User: Which surface of the target does this binder cover? The target is a carrier domain-containing protein from Alphaproteobacteria.

Target sequence: MTNEDIMTLIAQETGIAPEKLHPEATLTTLDISSIDLVSVLFEIEDRYGVEIQPEDIPPDSTLQQLIDRIAASAKA

Starting minibinder, 87 residues: PSFEEIRREMIRSARSFHKVLQRARGDPGLYRRLMFDQRSDFNRNFEILLEMGASEEEVEELKRELYEFLREELGVSEEEAFFVVFQ

The predicted pose of the binder on its target:
């Protein structure tokens, strides 16, 4: 699982064009809904076995922080 | 954004909602949050459309389209579809 794989999945689940998914943008700035966040986290769990609770992801998180958390959880 | 772009995003959101709802049924807190969040998101978009100049009739037709989509294509229950579209 690479950061590119995670980013592609996020684009697919949120419907946001990949060129708009800047790593420094917050989930709020990207208008990523709580529903889309849950969809991303469920898909991550299904594909990679990583369980992350939605309440552990603040809306002011950056996209890079989300990716880093997913990647760190996969190594654990 | 145009009326059609908002409509397409709402349909995409309805698919995501249905997908996550299936698993959320086993978690009452998450289920309730997702139901209220989807309703809030849809109501916000209906208000945006009205502010952009859509008629009330156009918005009501979109509500019926979303309701039928949730019910007929996705199989969401009547109570759930009504709650998120009309409440």
């Amino acid at each position: 699982m690479t950061n590119e794989d995670i980013m592609t999945l996020i684009a697919q689940e949120t419907g946001i064009a990949p060129e708009k998914l800047h790593p420094e943008a917050t989930l709020t700035t990207l208008d990523i809904s709580s529903i889309d966040l849950v969809s991303v986290l469920f898909e991550i769990e299904d594909r990679y076995g990583v369980e992350i609770q939605p309440e552990d992801i603040p809306p002011d998180s950056t996209l890079q922080q989300l990716i880093d958390r997913i990647a760190a959880s996969a190594k654990a | 954004p145009s009326f059609e772009e908002i409509r397409r995003e709402m349909i995409r959101s309805a698919r995501s909602f249905h997908k996550v709802l299936q698993r959320a049924r086993g978690d009452p807190g998450l289920y309730r949050r997702l139901m209220f969040d989807q309703r809030s998101d849809f109501n916000r978009n209906f208000e945006i459309l009205l502010e952009m100049g859509a008629s009330e009739e156009e918005v009501e037709e979109l509500k019926r389209e979303l309701y039928e989509f949730l019910r007929e294509e996705l199989g969401v229950s009547e109570e759930e579809a009504f709650f998120v579209v009309f409440q």

Model: It covers a mostly helical patch, where the target's hydrophobic Ile35, Val38 and Phe42 lie among acidic residues such as Glu13, Asp31, Asp36, Glu45 and Asp46. The binder meets it with its first two helices. All structures and binding effects here are computed predictions, not measurements.

User: If you try Arg23→Trp + Arg33→Asn in the binder, what outcome do you anticipate?

Model: A steep predicted decline, with no reliable bound structure. In the reference, our best design so far, Arg23 on helix 1 lies against the target's Phe42 and forms salt bridges with its Glu45 and Asp46, while Arg33 on helix 2 only grazes target Glu55. Tryptophan cannot pair with those acids, a plausible cause, though the two changes are not separated.

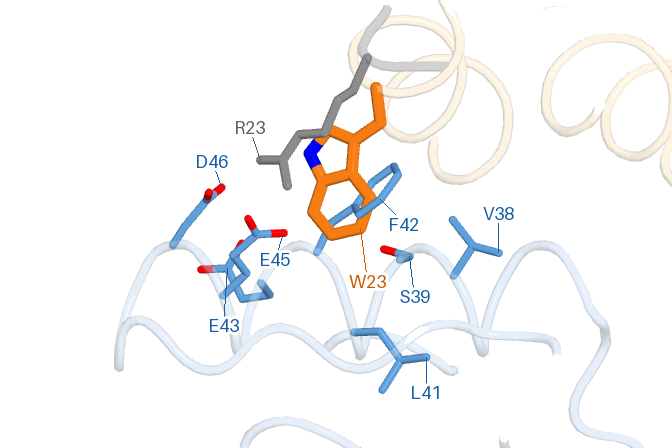
Arg23→Trp laid onto the earlier pose near target Phe42, Glu45 and Asp46, with the old side chain gray, the new one orange and target residues blue. The close-ups each come from a single predicted structure, whose polar contacts are dashed; only those that persist from model to model count as bonds in the text.

User: How does Ser16→Asn + Glu58→Arg look for binding?

Model: Very promising: predicted binding improves greatly, and this becomes the reference. Ser16 on helix 1 hardly reaches the target. The longer asparagine, whose amide both donates and accepts hydrogen bonds, bonds to the target's Glu13 backbone and Asp36 and rests against its Ser39. Position 58 on helix 3 makes no lasting contact either way. Asn16 is the likelier contributor, although a more positive charge could also suit this acidic target.

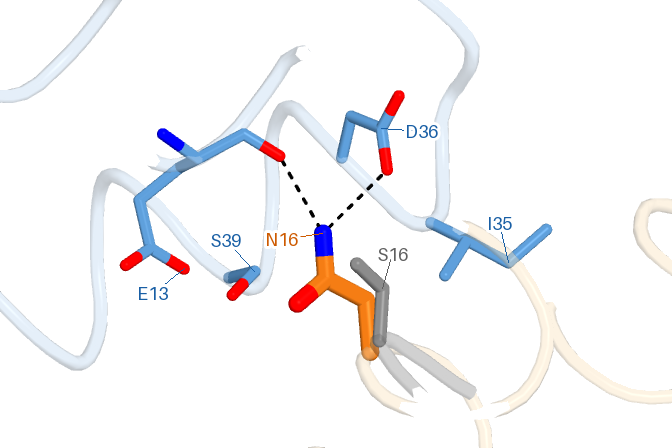
Ser16→Asn with target Glu13, Ile35, Asp36 and Ser39.

User: What is your verdict on Glu9→Arg + Lys19→Leu: help, hindrance or neither?

Model: A major hindrance, by prediction. On helix 1, Arg9 replaces an acid near the target's Asp36 and gains a salt bridge and backbone hydrogen bond with target Asp31. But Leu19 gives up lysine's salt bridge to target Glu13 and hydrogen bond to Ser39. The binder's Arg12 also loses its bonds to the target's Glu13 and Thr14 backbone and Asp36. These losses seem to outweigh the new pairing.

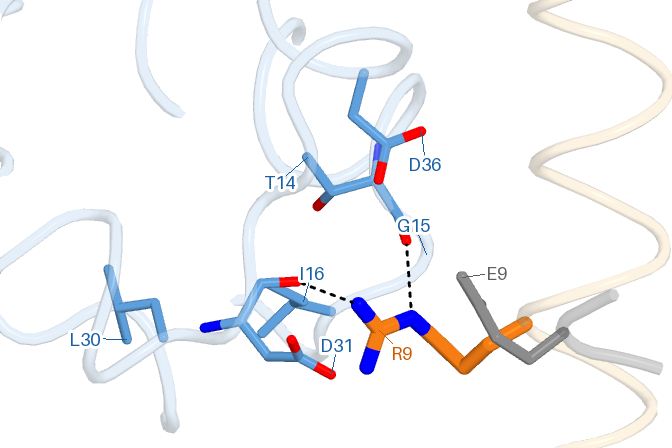
Glu9→Arg with target Thr14, Asp31 and Asp36.

User: Is Arg12→Gln + Leu30→Ile likely to gain or lose affinity?

Model: It is predicted to lose a great deal, and its placement is uncertain. Arg12 on helix 1 lies along the target's Thr14, hydrogen-bonds to the backbone there and at Glu13, and pairs with Asp36. Glutamine is shorter and neutral, so probably cannot do all that. Leu30 on helix 2 only brushes target Val38 and Phe42.

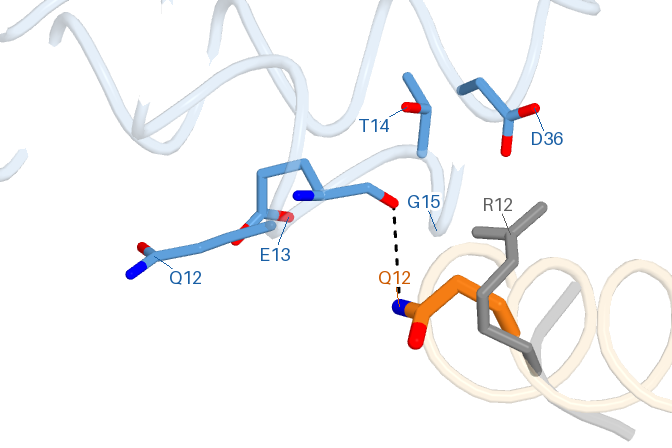
Arg12→Gln with target Glu13, Thr14 and Asp36.

User: Is Glu9→Gln + Leu34→Val worth synthesizing for tighter binding?

Model: No, it is predicted to bind far worse. Leu34 on helix 2 covers the target's Ile35 and Val38, whereas the shorter valine reaches only Ile35. Gln9 removes a possible repulsion with target Asp36 but makes no lasting contact. Elsewhere, the binder's Phe17 leaves target Ile35 and its Arg12 loses the Glu13 backbone bond, suggesting that both the hydrophobic and polar regions loosen.

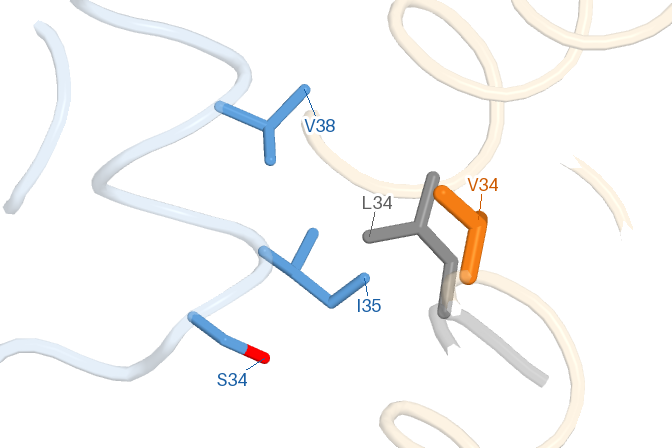
Leu34→Val with target Ser34, Ile35 and Val38.

User: Evaluate Arg12→Met + Leu30→Ile against the reference.

Model: It probably underperforms badly, and no dependable complex emerges. Methionine keeps much of arginine's length but lacks the charged tip that engages the target's backbone and Asp36. That suggests length alone is insufficient, although both designs replacing Arg12 so far share Leu30→Ile, which could itself be harmful.

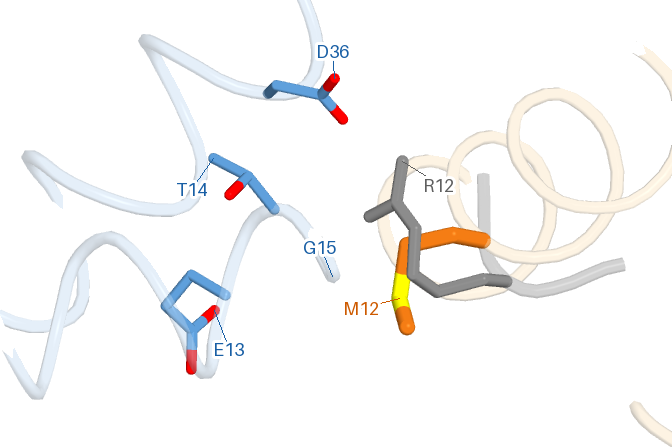
Arg12→Met with target Glu13, Thr14 and Asp36.

User: What would you anticipate from Val20→Ala + Arg23→Tyr?

Model: A large predicted decline. Val20 on helix 1 fits against the target's Val38, Ser39 and Phe42, and alanine retains only Val38. Tyr23 contacts target Val38, Phe42 and Pro54 and hydrogen-bonds to Glu45 and the Ile52 backbone, but arginine's salt bridges are gone. The binder's Lys19 picks up target Phe42 and Glu43, while its Phe17 loses Ile35. The new contacts apparently do not repay the lost packing and charge pairing.

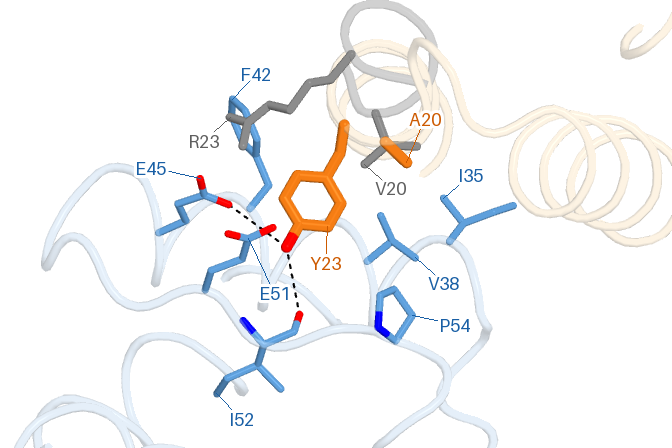
Val20→Ala + Arg23→Tyr with target Val38, Phe42, Glu45 and Pro54.

User: How does Glu9→Ala + Gln38→Ala look?

Model: Poor; modelled binding deteriorates sharply. Ala38 on helix 2 still touches the target's Ile35, as glutamine does, and Ala9 has no stable contact. The binder's Arg12 loses its links to the target's Glu13 backbone and Asp36. Every Glu9 replacement has disturbed Arg12, so this glutamate may help position it despite sitting near a target acid, though it never changes alone.

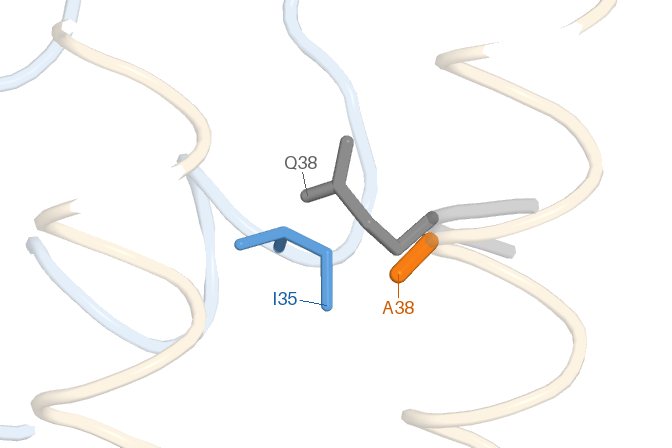
Gln38→Ala with target Ile35.

User: Does Arg12→Tyr + Leu34→Arg help, hinder or neither?

Model: It is expected to hinder severely, with no trustworthy binding geometry. Tyrosine cannot reproduce Arg12's salt bridge to the target's Asp36, and Arg34 puts a charge where leucine covers the target's nonpolar Ile35 and Val38. Either could account for the result.

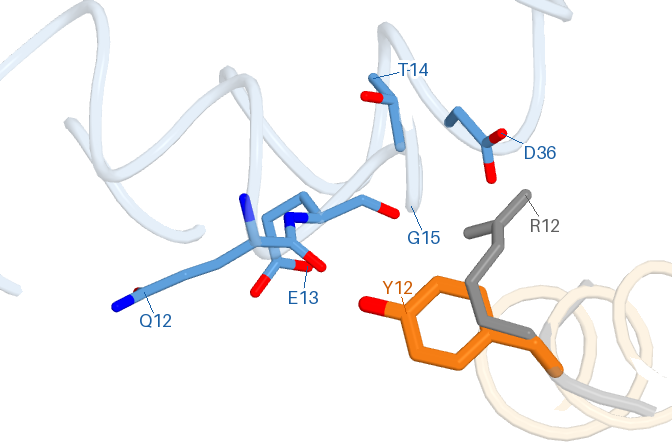
Arg12→Tyr laid onto the earlier pose near target Glu13, Thr14 and Asp36.

User: Assess whether Ser13→Met + Arg44→Val gains or loses affinity.

Model: It likely loses predicted affinity. In the reference, Ser13 on helix 1 skims the target's Ile35, and Arg44 on helix 2 makes only marginal contact with target Asp31. Neither replacement engages the target consistently. Losing a positive charge near an acid may matter, but such faint contacts explain little.

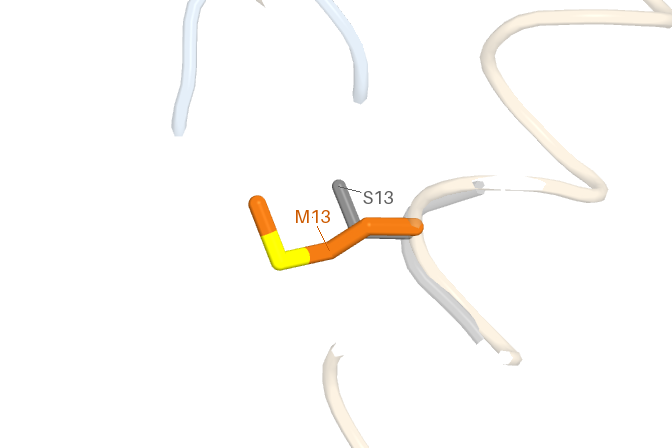
Ser13→Met, with no target residue close enough to be drawn.

User: Would Leu34→Ile + Asp37→Ser be worth making for tighter binding?

Model: No, the prediction is weaker binding. Ile34 still meets the target's Ile35 and Val38. Next along helix 2, Ser37 touches target Ile35 but lacks aspartate's hydrogen bond to target Ser34. That missing bond may be the cost, or isoleucine's different branching may fit less well.

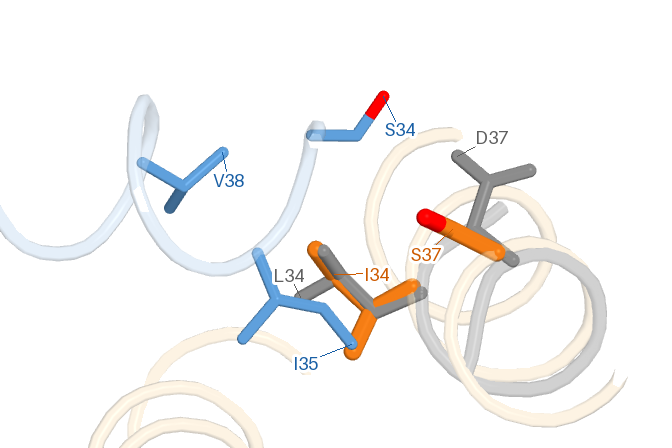
Leu34→Ile + Asp37→Ser with target Ser34, Ile35 and Val38.

User: How does Arg23→Asp + Leu30→Ala compare with the reference?

Model: It probably falls far short, and the prediction cannot settle on a complex. Aspartate puts a negative charge where Arg23 pairs with the target's Glu45 and Asp46, presumably turning attraction into repulsion. Ala30 also removes most of a side chain that borders target Val38 and Phe42.

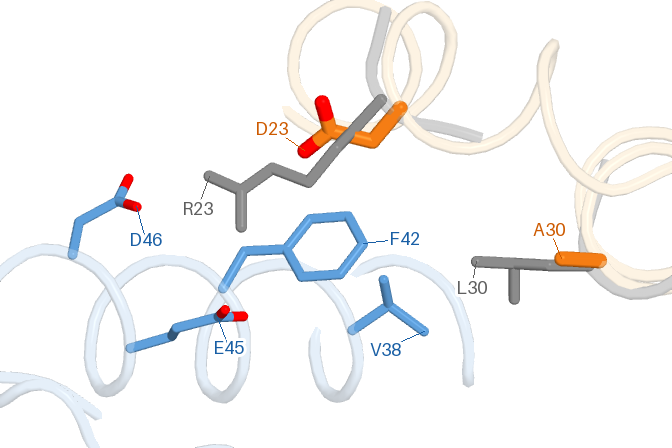
Arg23→Asp + Leu30→Ala laid onto the earlier pose near target Val38, Phe42, Glu45 and Asp46.

User: What outcome do you expect for Arg23→Met + Leu34→Ile?

Model: A large drop in predicted binding. Met23 keeps the contact with the target's Phe42 but has no salt bridges, and Ile34 now only grazes target Ile35. This design fares worse than the earlier one carrying Ile34, which fits the idea that position 23 needs positive charge as well as nonpolar contact.

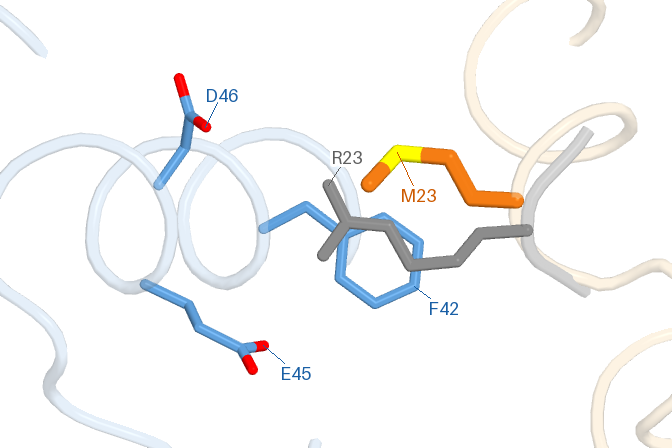
Arg23→Met with target Phe42, Glu45 and Asp46.

User: How does Ser13→His + Phe36→Glu look for binding?

Model: Promising: predicted binding improves, and this becomes the reference, with Asn16 and Arg58 retained. Where serine only skims the target's Ile35, histidine rests against it and hydrogen-bonds to target Ser33. A ring with polar nitrogens can do both, whereas methionine here did neither. The binder's Gln38 loses its Ile35 contact. Position 36 on helix 2 has no lasting contact before or after, so His13 is the likelier source, though it is not isolated.

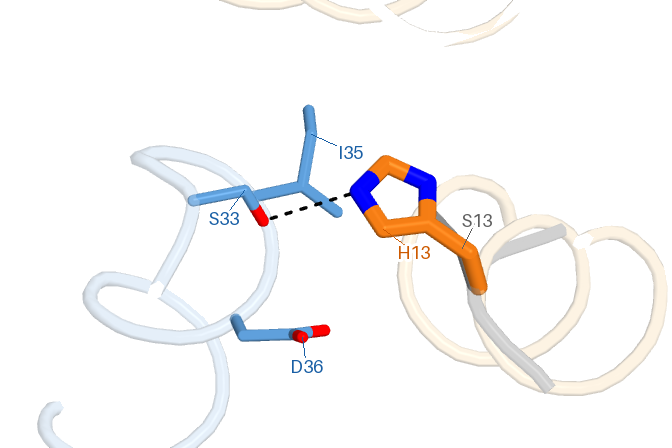
Ser13→His with target Ser33, Ile35 and Asp36.

User: Your verdict on Phe17→Leu + Arg44→Ala?

Model: A serious predicted hindrance. Leu17 on helix 1 still contacts the target's Ile35, and the binder's Gln38 regains it. However, in this reference Arg44 forms a salt bridge with target Asp31, which alanine cannot. That loss may be responsible, as may the smaller hydrophobic side chain at position 17.

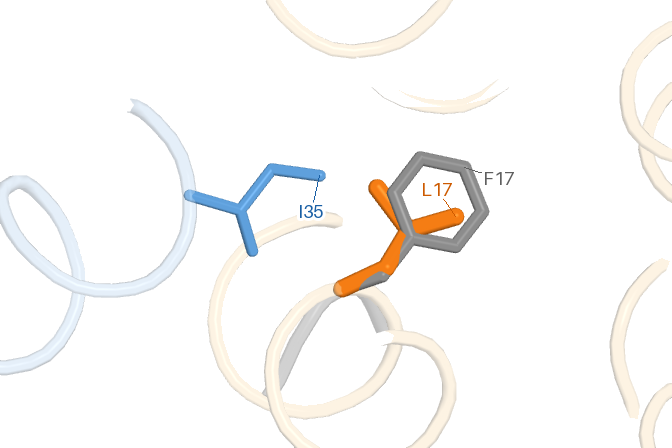
Phe17→Leu with target Ile35.

User: Is Asp37→Leu + Glu80→Arg likely to gain or lose affinity?

Model: A heavy loss is predicted, with no credible docked arrangement. Leucine cannot accept the hydrogen bond that Asp37 makes with the target's Ser34, and Glu80 on helix 4 has no persistent target contact. Both Asp37 replacements accompany declines, suggesting that this bond matters, although an indirect effect of Arg80 remains possible.

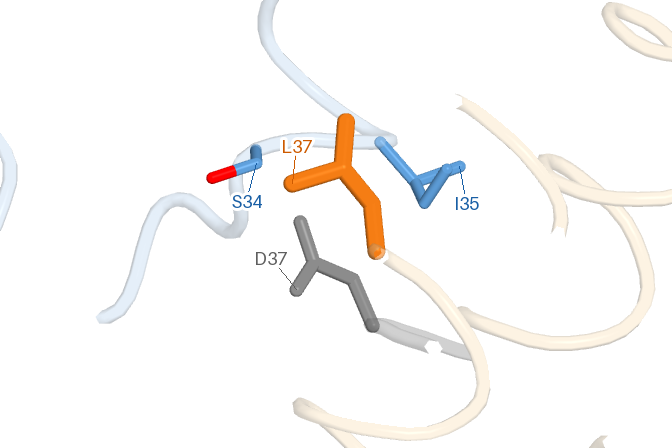
Asp37→Leu with target Ser34 and Ile35.

User: Which design is best overall, and what does this target want?

Model: The best carries Ser13→His + Ser16→Asn + Phe36→Glu + Glu58→Arg. It is predicted to bind far better than the start, with a confidently modelled interface.

Final sequence: PSFEEIRREMIRHARNFHKVLQRARGDPGLYRRLMEDQRSDFNRNFEILLEMGASEERVEELKRELYEFLREELGVSEEEAFFVVFQ

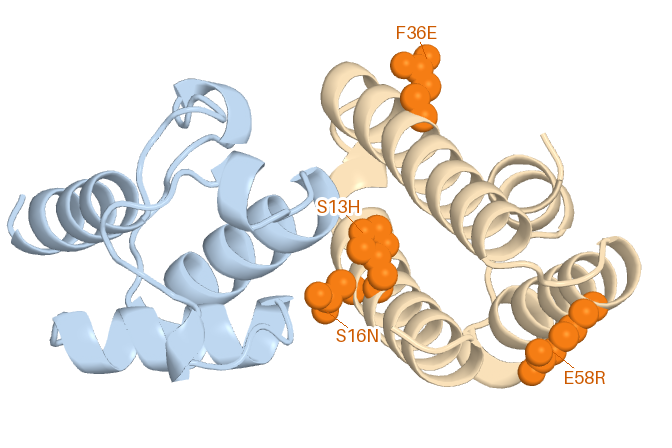
The final complex, with the target pale blue, the binder pale orange and the side chains that differ from the start as orange spheres.

Because the changes come in pairs, each position's role is an inference. The predictions favor a hydrophobic center, with the binder's Phe17, Val20 and Leu34 covering the target's Ile35, Val38 and Phe42. Around it they favor long, positive side chains: Arg12 for the target's Asp36 and nearby backbone, Lys19 for Glu13, Arg23 for Glu45 and Asp46, and Arg44 for Asp31. They also favor polar groups that reach their partners: His13 to the target's Ser33, Asn16 to its Glu13 backbone, Asp36 and Ser39, and Asp37 to its Ser34.

The predictions argue against neutralizing or reversing those positive charges, shrinking or charging the hydrophobic center, and replacing the binder's Glu9 merely because it sits near another acid.